# Designing a minibinder for an NTF2 family protein

The target is a nuclear transport factor 2 (NTF2) family protein from Chitinophagaceae, or possibly one domain of it.

Target sequence: MRKLFTVALMATIIFSCKNAEEKKEVATDVTYPYSLEKPDNWDIGSKENTLLVMNAFKAFEDNKVEDCLSYFADTVKWRADYMDQTFVKDSLRTAITNLRNSMQAIQVKMADFESVISKDKKDEWVTLWYTEIVTDKTGKKDSLAMVSDIKVSKGKIVELNESIRHFPTKKL

Starting binder, 65 residues: MSKVDFIIQLVERSDYGAFNERAISVMLKRVALESSPEEIERLLDAFRKHPEFKQYQEQLERLLS

Folding the sequences together gives this model.
């Protein structure tokens, strides 16, 4: 019963409680216990922001760290499973330089993207879905499924949120 | 790959980690504006088979109404 741990209500989860209730068919609408924070708050954003973010990623891929940094604001939040920090330009340069130097190569295979703007036009984001293939200094390659959510303000990157999912390697 | 094909791929894999709510909701606006009726019906069929994405099915239906 490992799926029932923390919450009795989680037990009402996907597998609905008492077995039994073998649902004969899909006939029931559900009421979700959570609401969207701000439904319909977002519109299609600018292509210029998408280009900005892709240029930053391409510069990093090409090992052009100063060019990459030029797309970032003076203060940047960077969040990932391994990092949650606010950087100023000098500390960001050090972090990006060290990260890039830890790799022999990196390749980005873009699956899709979308640019968004809030209805009050104050918040702009670009989301990238991509595969990241990193070659380490020994020549070993590793692939990661990535979703990055990148905030843009005044033509500069101000926040980078990376979501990483490792492909299952043993099954394949 | 079209936006429709991309979203269908996420839905059929139940790939919750790739669902950025902000971006997917805006992609649905783009689908409603730009995609063919046949593509839209394929996406709706995918949502119907995966009720865990019901809220996105409803968003698309509202955009089409």
């Amino acid at each position: 019963m490992r799926k029932l741990f923390t919450v009795a209500l989680m037990a009402t989860i996907i597998f609905s409680c008492k077995n039994a209730e073998e649902k004969k068919e899909v006939a029931t609408d559900v009421t979700y216990p959570y609401s969207l924070e701000k439904p319909d708050n977002w519109d299609i954003g600018s292509k210029e922001n998408t280009l900005l973010v892709m240029n930053a990623f391409k510069a990093f891929e090409d090992n052009k760290v100063e060019d990459c940094l030029s797309y970032f604001a003076d203060t940047v939040k960077w969040r990932a499973d391994y990092m949650d920090q606010t950087f100023v330009k000098d500390s960001l340069r050090t972090a990006i330089t060290n990260l890039r130097n830890s790799m022999q190569a990196i390749q980005v295979k873009m699956a899709d993207f979308e640019s968004v703007i809030s209805k009050d036009k104050k918040d702009e984001w670009v989301t990238l879905w991509y595969t990241e293939i990193v070659t380490d200094k020994t020549g070993k390659k590793d692939s990661l499924a990535m979703v990055s959510d990148i905030k843009v303000s005044k033509g500069k990157i101000v926040e980078l949120n990376e979501s990483i999912r490792h492909f299952p390697t043993k099954k394949l | 790959m079209s936006k429709v094909d991309f979203i269908i791929q996420l839905v059929e894999r139940s790939d919750y980690g790739a669902f950025n709510e902000r971006a997917i909701s805006v992609m649905l606006k783009r689908v409603a504006l730009e995609s063919s009726p046949e593509e839209i019906e394929r996406l709706l069929d995918a949502f119907r088979k995966h009720p865990e994405f019901k809220q996105y099915q409803e968003q698309l239906e509202r955009l089409l109404s």

The site spans several target strands and nearby loops. It mixes nonpolar residues such as W42, I44, V116 and W129 with charged ones such as D43, D112, E114, D149 and R165. The binder meets it mainly through helix 2, helix 1 and the loop between them.

Every complex here is a computer model, and every binding outcome is a prediction, not a measurement. Each step edits the baseline, meaning the best design so far.

## Step 1

What does K3F+L10M+N20Y do to the starting binder?

Predicted binding is much weaker. In helix 1, binder K3 forms salt bridges with target D112 and E114, while L10 only grazes target W129. Loop residue N20 hydrogen-bonds to target D149. The variant has no reliable pose. Trading polar partners of an acidic surface for aromatic rings is a plausible cause, but the edits cannot be separated.

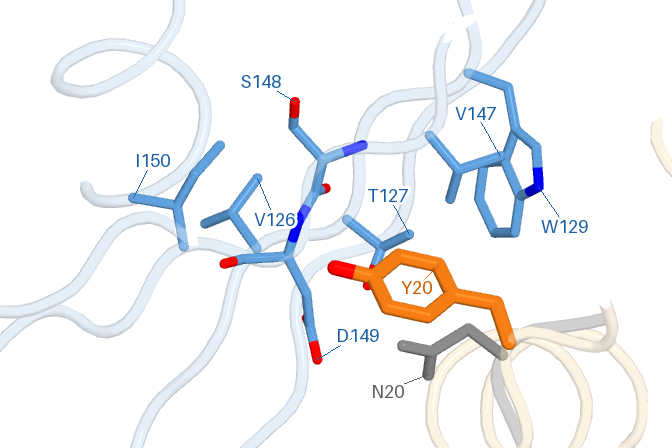
N20Y is overlaid on the baseline pose near target T127, W129 and D149, with the old side chain gray, the new one orange and target residues blue. These views use one predicted model apiece and draw its polar contacts as dashes; the discussion ignores those that don't recur across predictions.

## Step 2

How does F6N+G17L+A18M fare?

It is a far poorer predicted binder. Binder F6, in helix 1, rests against target D112 and W129, packing that a small polar asparagine is unlikely to replace. In the loop, G17 skims target V147 and the A18 backbone hydrogen-bonds to target W129, so larger side chains might crowd both. With no dependable pose, the cause stays uncertain.

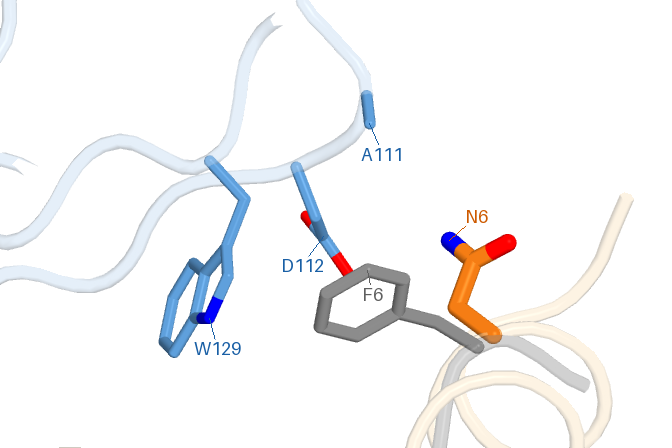
F6N is overlaid on the baseline pose beside target A111, D112 and W129.

## Step 3

What follows from S25V in helix 2?

The edit is predicted to be harmless, with no clear gain. Binder S25 has no lasting target contact, and valine only brushes target L36 and P39. New contacts appear elsewhere, including binder E21 with the target E37 backbone and binder Y56 with target L36, without evident benefit. The baseline stays.

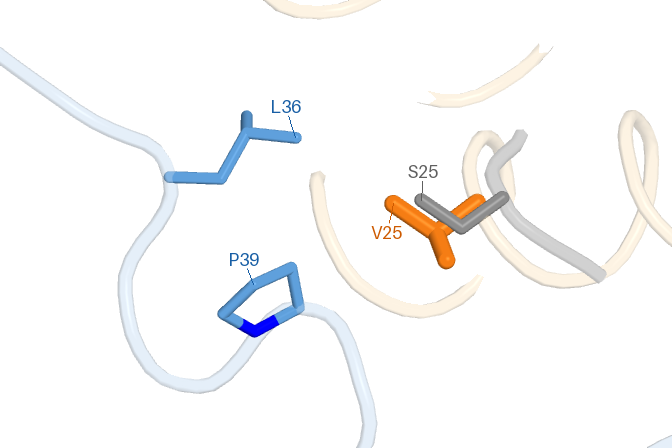
S25V is shown with target L36 and P39.

## Step 4

Where does A23Y+K29Y, both in helix 2, leave the design?

It comes out far behind in the prediction. Binder A23 sits against target T127 and W129, where a ring may not fit. Binder K29 forms a salt bridge with target D43 and a hydrogen bond to the target W42 backbone, and tyrosine lacks its positive charge. Either edit could explain why no convincing pose emerges.

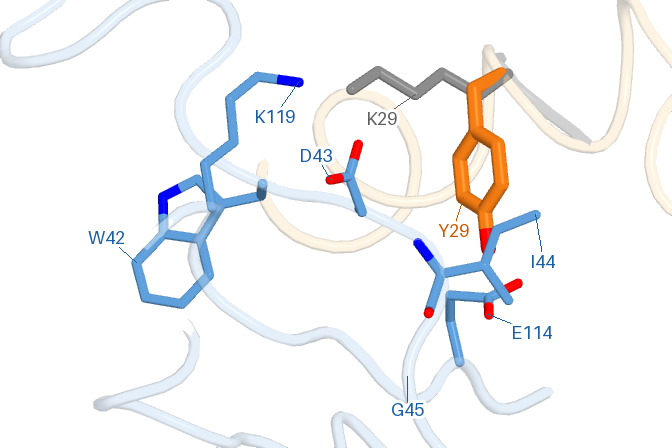
K29Y is overlaid on the baseline pose near target W42, D43, I44 and K119.

## Step 5

What is the effect of K29R alone?

It is predicted to weaken binding sharply, and the model finds no trustworthy pose. Arginine keeps the charge, so charge alone is not enough here. Its broad, flat tip may be unable to meet target D43 and the W42 backbone as lysine does, especially with the positive target K119 nearby.

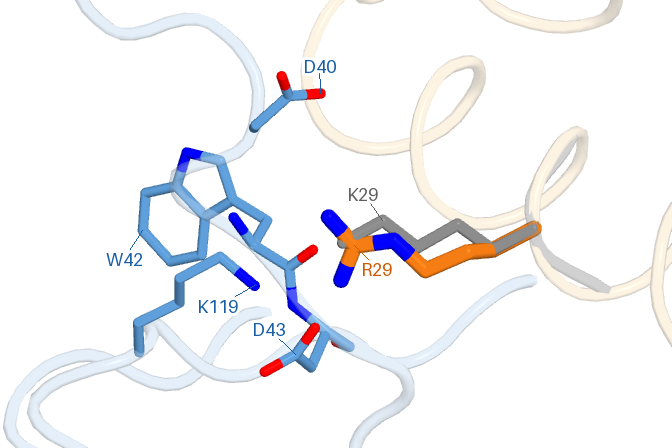
K29R is overlaid on the baseline pose among target D40, W42, D43 and K119.

## Step 6

How does the design respond to V26M in helix 2?

This edit is predicted to be very harmful. Binder V26 nestles among target W42, D43, I44, E114 and V116. Methionine is also nonpolar, but longer and unbranched, and it yields no reliable pose. The likely reading is a snug pocket that suits a compact side chain.

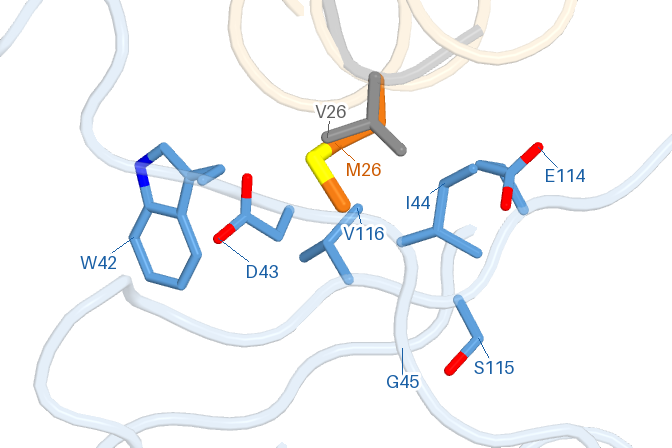
V26M is overlaid on the baseline pose among target W42, D43, I44, E114 and V116.

## Step 7

What happens with N20R+K54L?

The pair makes a much poorer predicted binder, with no settled pose. Binder N20 lies against target T127 and hydrogen-bonds to target D149. Arginine could pair with aspartate in principle, but may be too long here. In helix 4, K54L also removes the charge behind a salt bridge to target D29, so neither edit can be blamed alone.

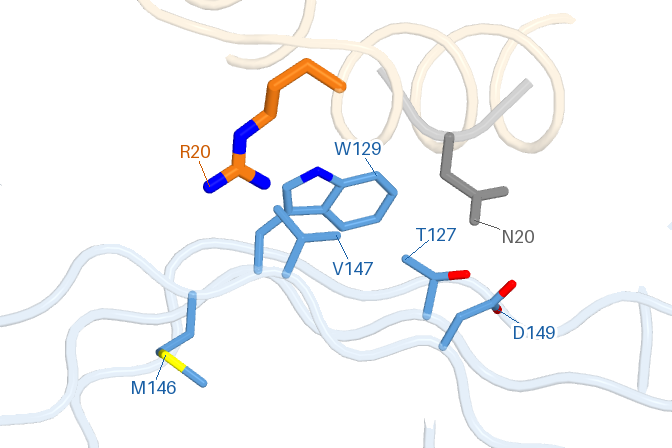
N20R is overlaid on the baseline pose near target T127, W129 and D149.

## Step 8

How does G17E+Q55F compare with the baseline?

It comes out ahead in the prediction, and both edits are carried forward. Like the glycine before it, binder E17 grazes target V147, and it now also brushes target R165, whose opposite charge may attract it. In helix 4, F55 touches target L36 more lightly than Q55 does. The pose shifts too, so the gain cannot be assigned to one contact.

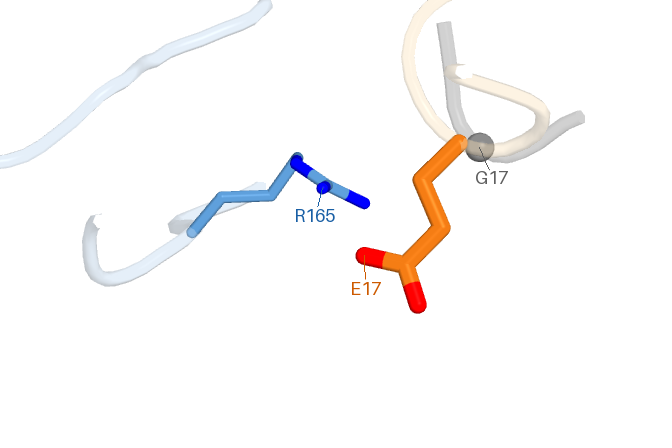
G17E is shown beside target R165.

## Step 9

What does S25V+V31I do in helix 2?

The pair is predicted to strengthen binding and joins the baseline. Neither position has a persistent target contact before or after, and binder K3 loses its packing against target D112, so contacts do not explain the gain. S25V alone is neutral in step 3, but on a different baseline, which leaves the credit open.

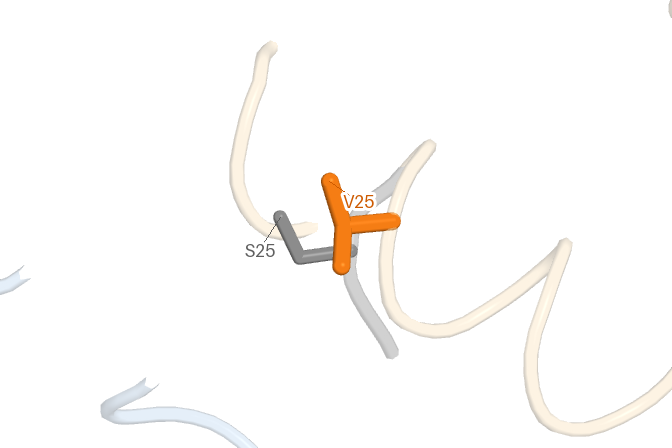
S25V is shown with no target residue close enough to draw.

## Step 10

What comes of S14G+Y16H+E58R?

This is a better predicted binder, and all three edits are kept. In the loop, binder G14 skims target P168, where serine has no regular contact, and position 16 stays free of the target. In helix 4, R58 gives up the faint contact of E58 with target Y32. These small differences explain little, though glycine might let the loop settle differently.

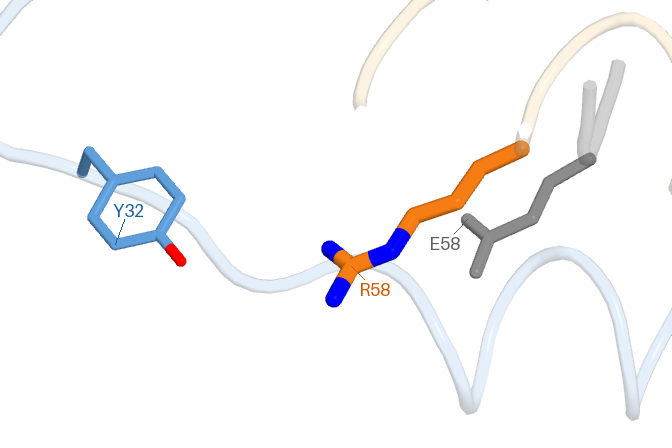
E58R is shown with target Y32.

## Step 11

How does A23W+E52Q+R62F fare?

Predicted binding is far weaker, and no dependable pose remains. Binder E52, in a loop, makes no stable target contact, and R62, in helix 4, only brushes target P39. Suspicion therefore falls on A23, pressed against target T127 and W129. Crowding there would also fit step 4, although neither step isolates it.

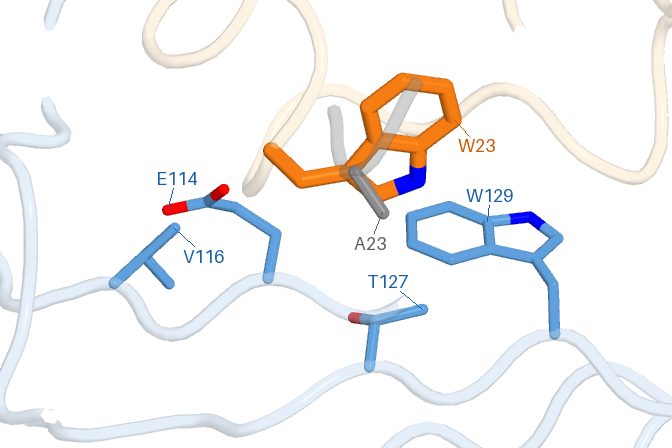
A23W is shown with target E114, V116, T127 and W129.

## Step 12

What is the result of R13P+A18N?

The pair is predicted to be strongly harmful, leaving no credible pose. Binder R13 lightly touches target F167 and P168 from the end of helix 1, whose backbone proline could distort. A18N enlarges the residue whose backbone hydrogen-bonds to target W129, as A18M does in step 2. Either edit might displace the loop.

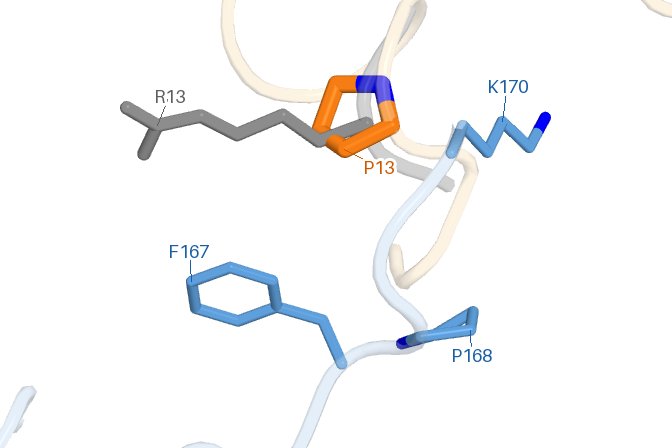
R13P is overlaid on the baseline pose near target F167, P168 and K170.

## Step 13

What does A32K in helix 2 do?

It is predicted to be helpful and enters the baseline. Neither alanine nor lysine holds a target contact here, so the benefit belongs to this edit but has no direct explanation. Added positive charge may complement the largely acidic site.

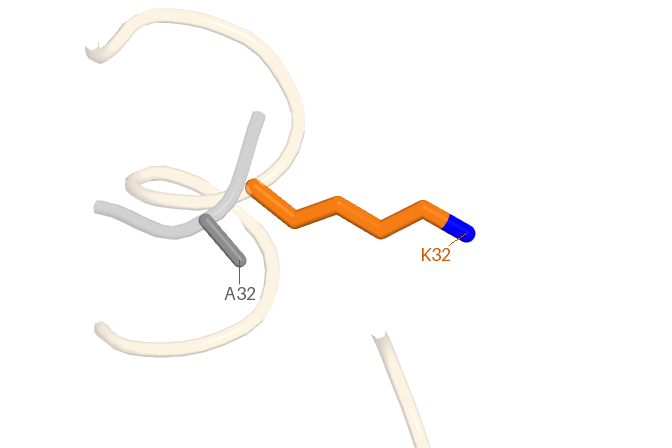
A32K is shown with no target residue near enough to draw.

## Step 14

Where does E17R+V26L leave the design?

It falls far behind in the prediction and has no reliable pose. In the present baseline, binder E17 lies against target R165 and H166, hydrogen-bonding to the side chain and backbone of H166. Arginine would put like charges together. Leucine may also overfill the V26 pocket around target W42, I44 and V116, echoing V26M. Either could suffice.

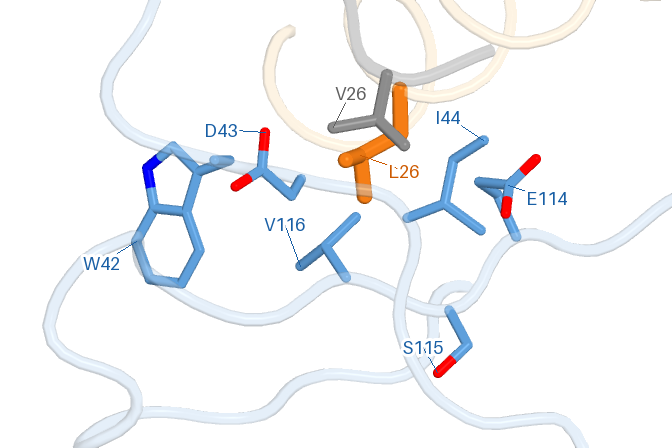
V26L is overlaid on the baseline pose among target W42, I44, E114 and V116.

## Step 15

What follows from V11I+V25S+F55H?

Predicted binding is essentially unchanged, so the baseline stands. Binder V25 now rests on target P39, and serine gives that up, while binder M27 gains packing against target D112. Positions 11, in helix 1, and 55 have no lasting target contact either way. All three positions appear tolerant, unless their effects cancel.

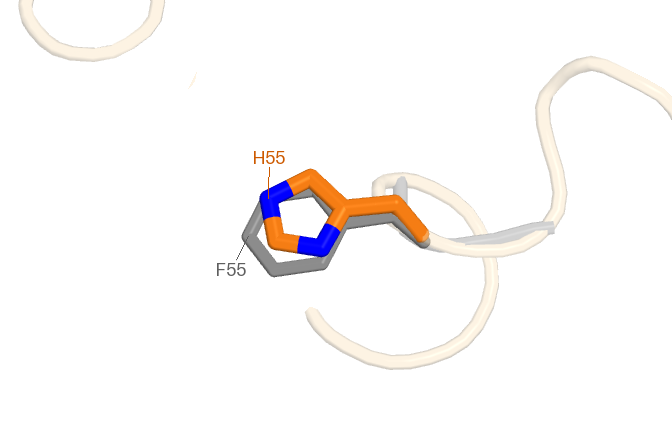
F55H is shown with the old binder overlaid on the new pose and no target residue close enough to draw.

## Step 16

How does E17F+V25N+S35A compare?

It is a poorer predicted binder. Binder F17 packs against target A145, V147, S163, I164 and R165, but lacks the glutamate's hydrogen bonds to H166. Binder R13 and D15 lose their packing on target F167, and binder A18 loses its packing on target R165. N25 merely grazes target P39, and loop position 35 stays uninvolved. The new packing probably fails to repay the loop's losses, though E17F is not isolated.

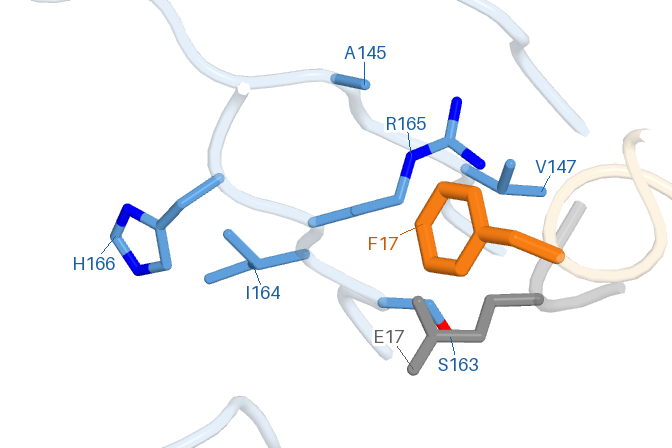
E17F is shown with target A145, V147, S163, I164, R165 and H166.

## Step 17

What is the effect of L10E+R62N?

The pair is predicted to weaken binding. Binder E10 forms a salt bridge with target R165, which leucine only brushes, and binder K3 gains one with target E114. However, N62 loses the salt bridge that R62 now makes with target D40. That loss may outweigh the gains, or glutamate may unsettle the binder's own packing.

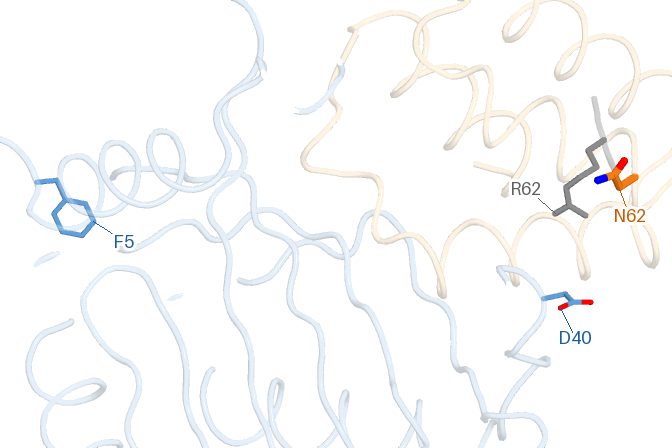
R62N is shown with target F5 and D40.

## What the target wants

The best design is the baseline from step 13, a far better predicted binder than the start, with a confidently modeled interface. It carries S14G+Y16H+G17E+S25V+V31I+A32K+Q55F+E58R.

Final sequence: MSKVDFIIQLVERGDHEAFNERAIVVMLKRIKLESSPEEIERLLDAFRKHPEFKFYQRQLERLLS

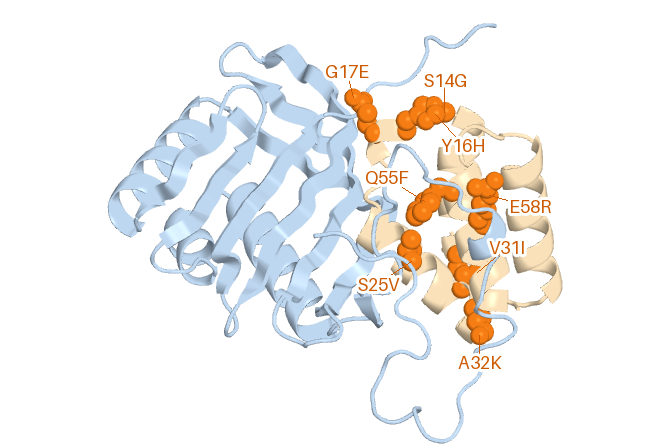
The whole final complex shows the target in pale blue, the binder in pale orange and side chains that differ from the start as orange spheres.

The predictions favor a compact nonpolar center on binder helix 2: V26 against target W42, I44 and V116, and small A23 against target T127 and W129. Binder F6, I24 and M27 also cover target W129.

Around that center, they favor positive side chains facing target acids: binder K3 with D112, R22 with D149, K29 with D40 and D43, R30 with E114, and R62 with D40. In the binder loop, they favor acidic D15 and E17 near target R165 and H166, small A18, and short polar N20 beside target D149. Many of these preferences rest on modeled contacts or combined edits.

The clearest things to avoid are methionine at binder position 26 and arginine at 29. Combined edits also argue against extra bulk at 18, 20 and 23, and against replacing E17. The predicted gains come from the margins, often without direct contact, while the center stays intact.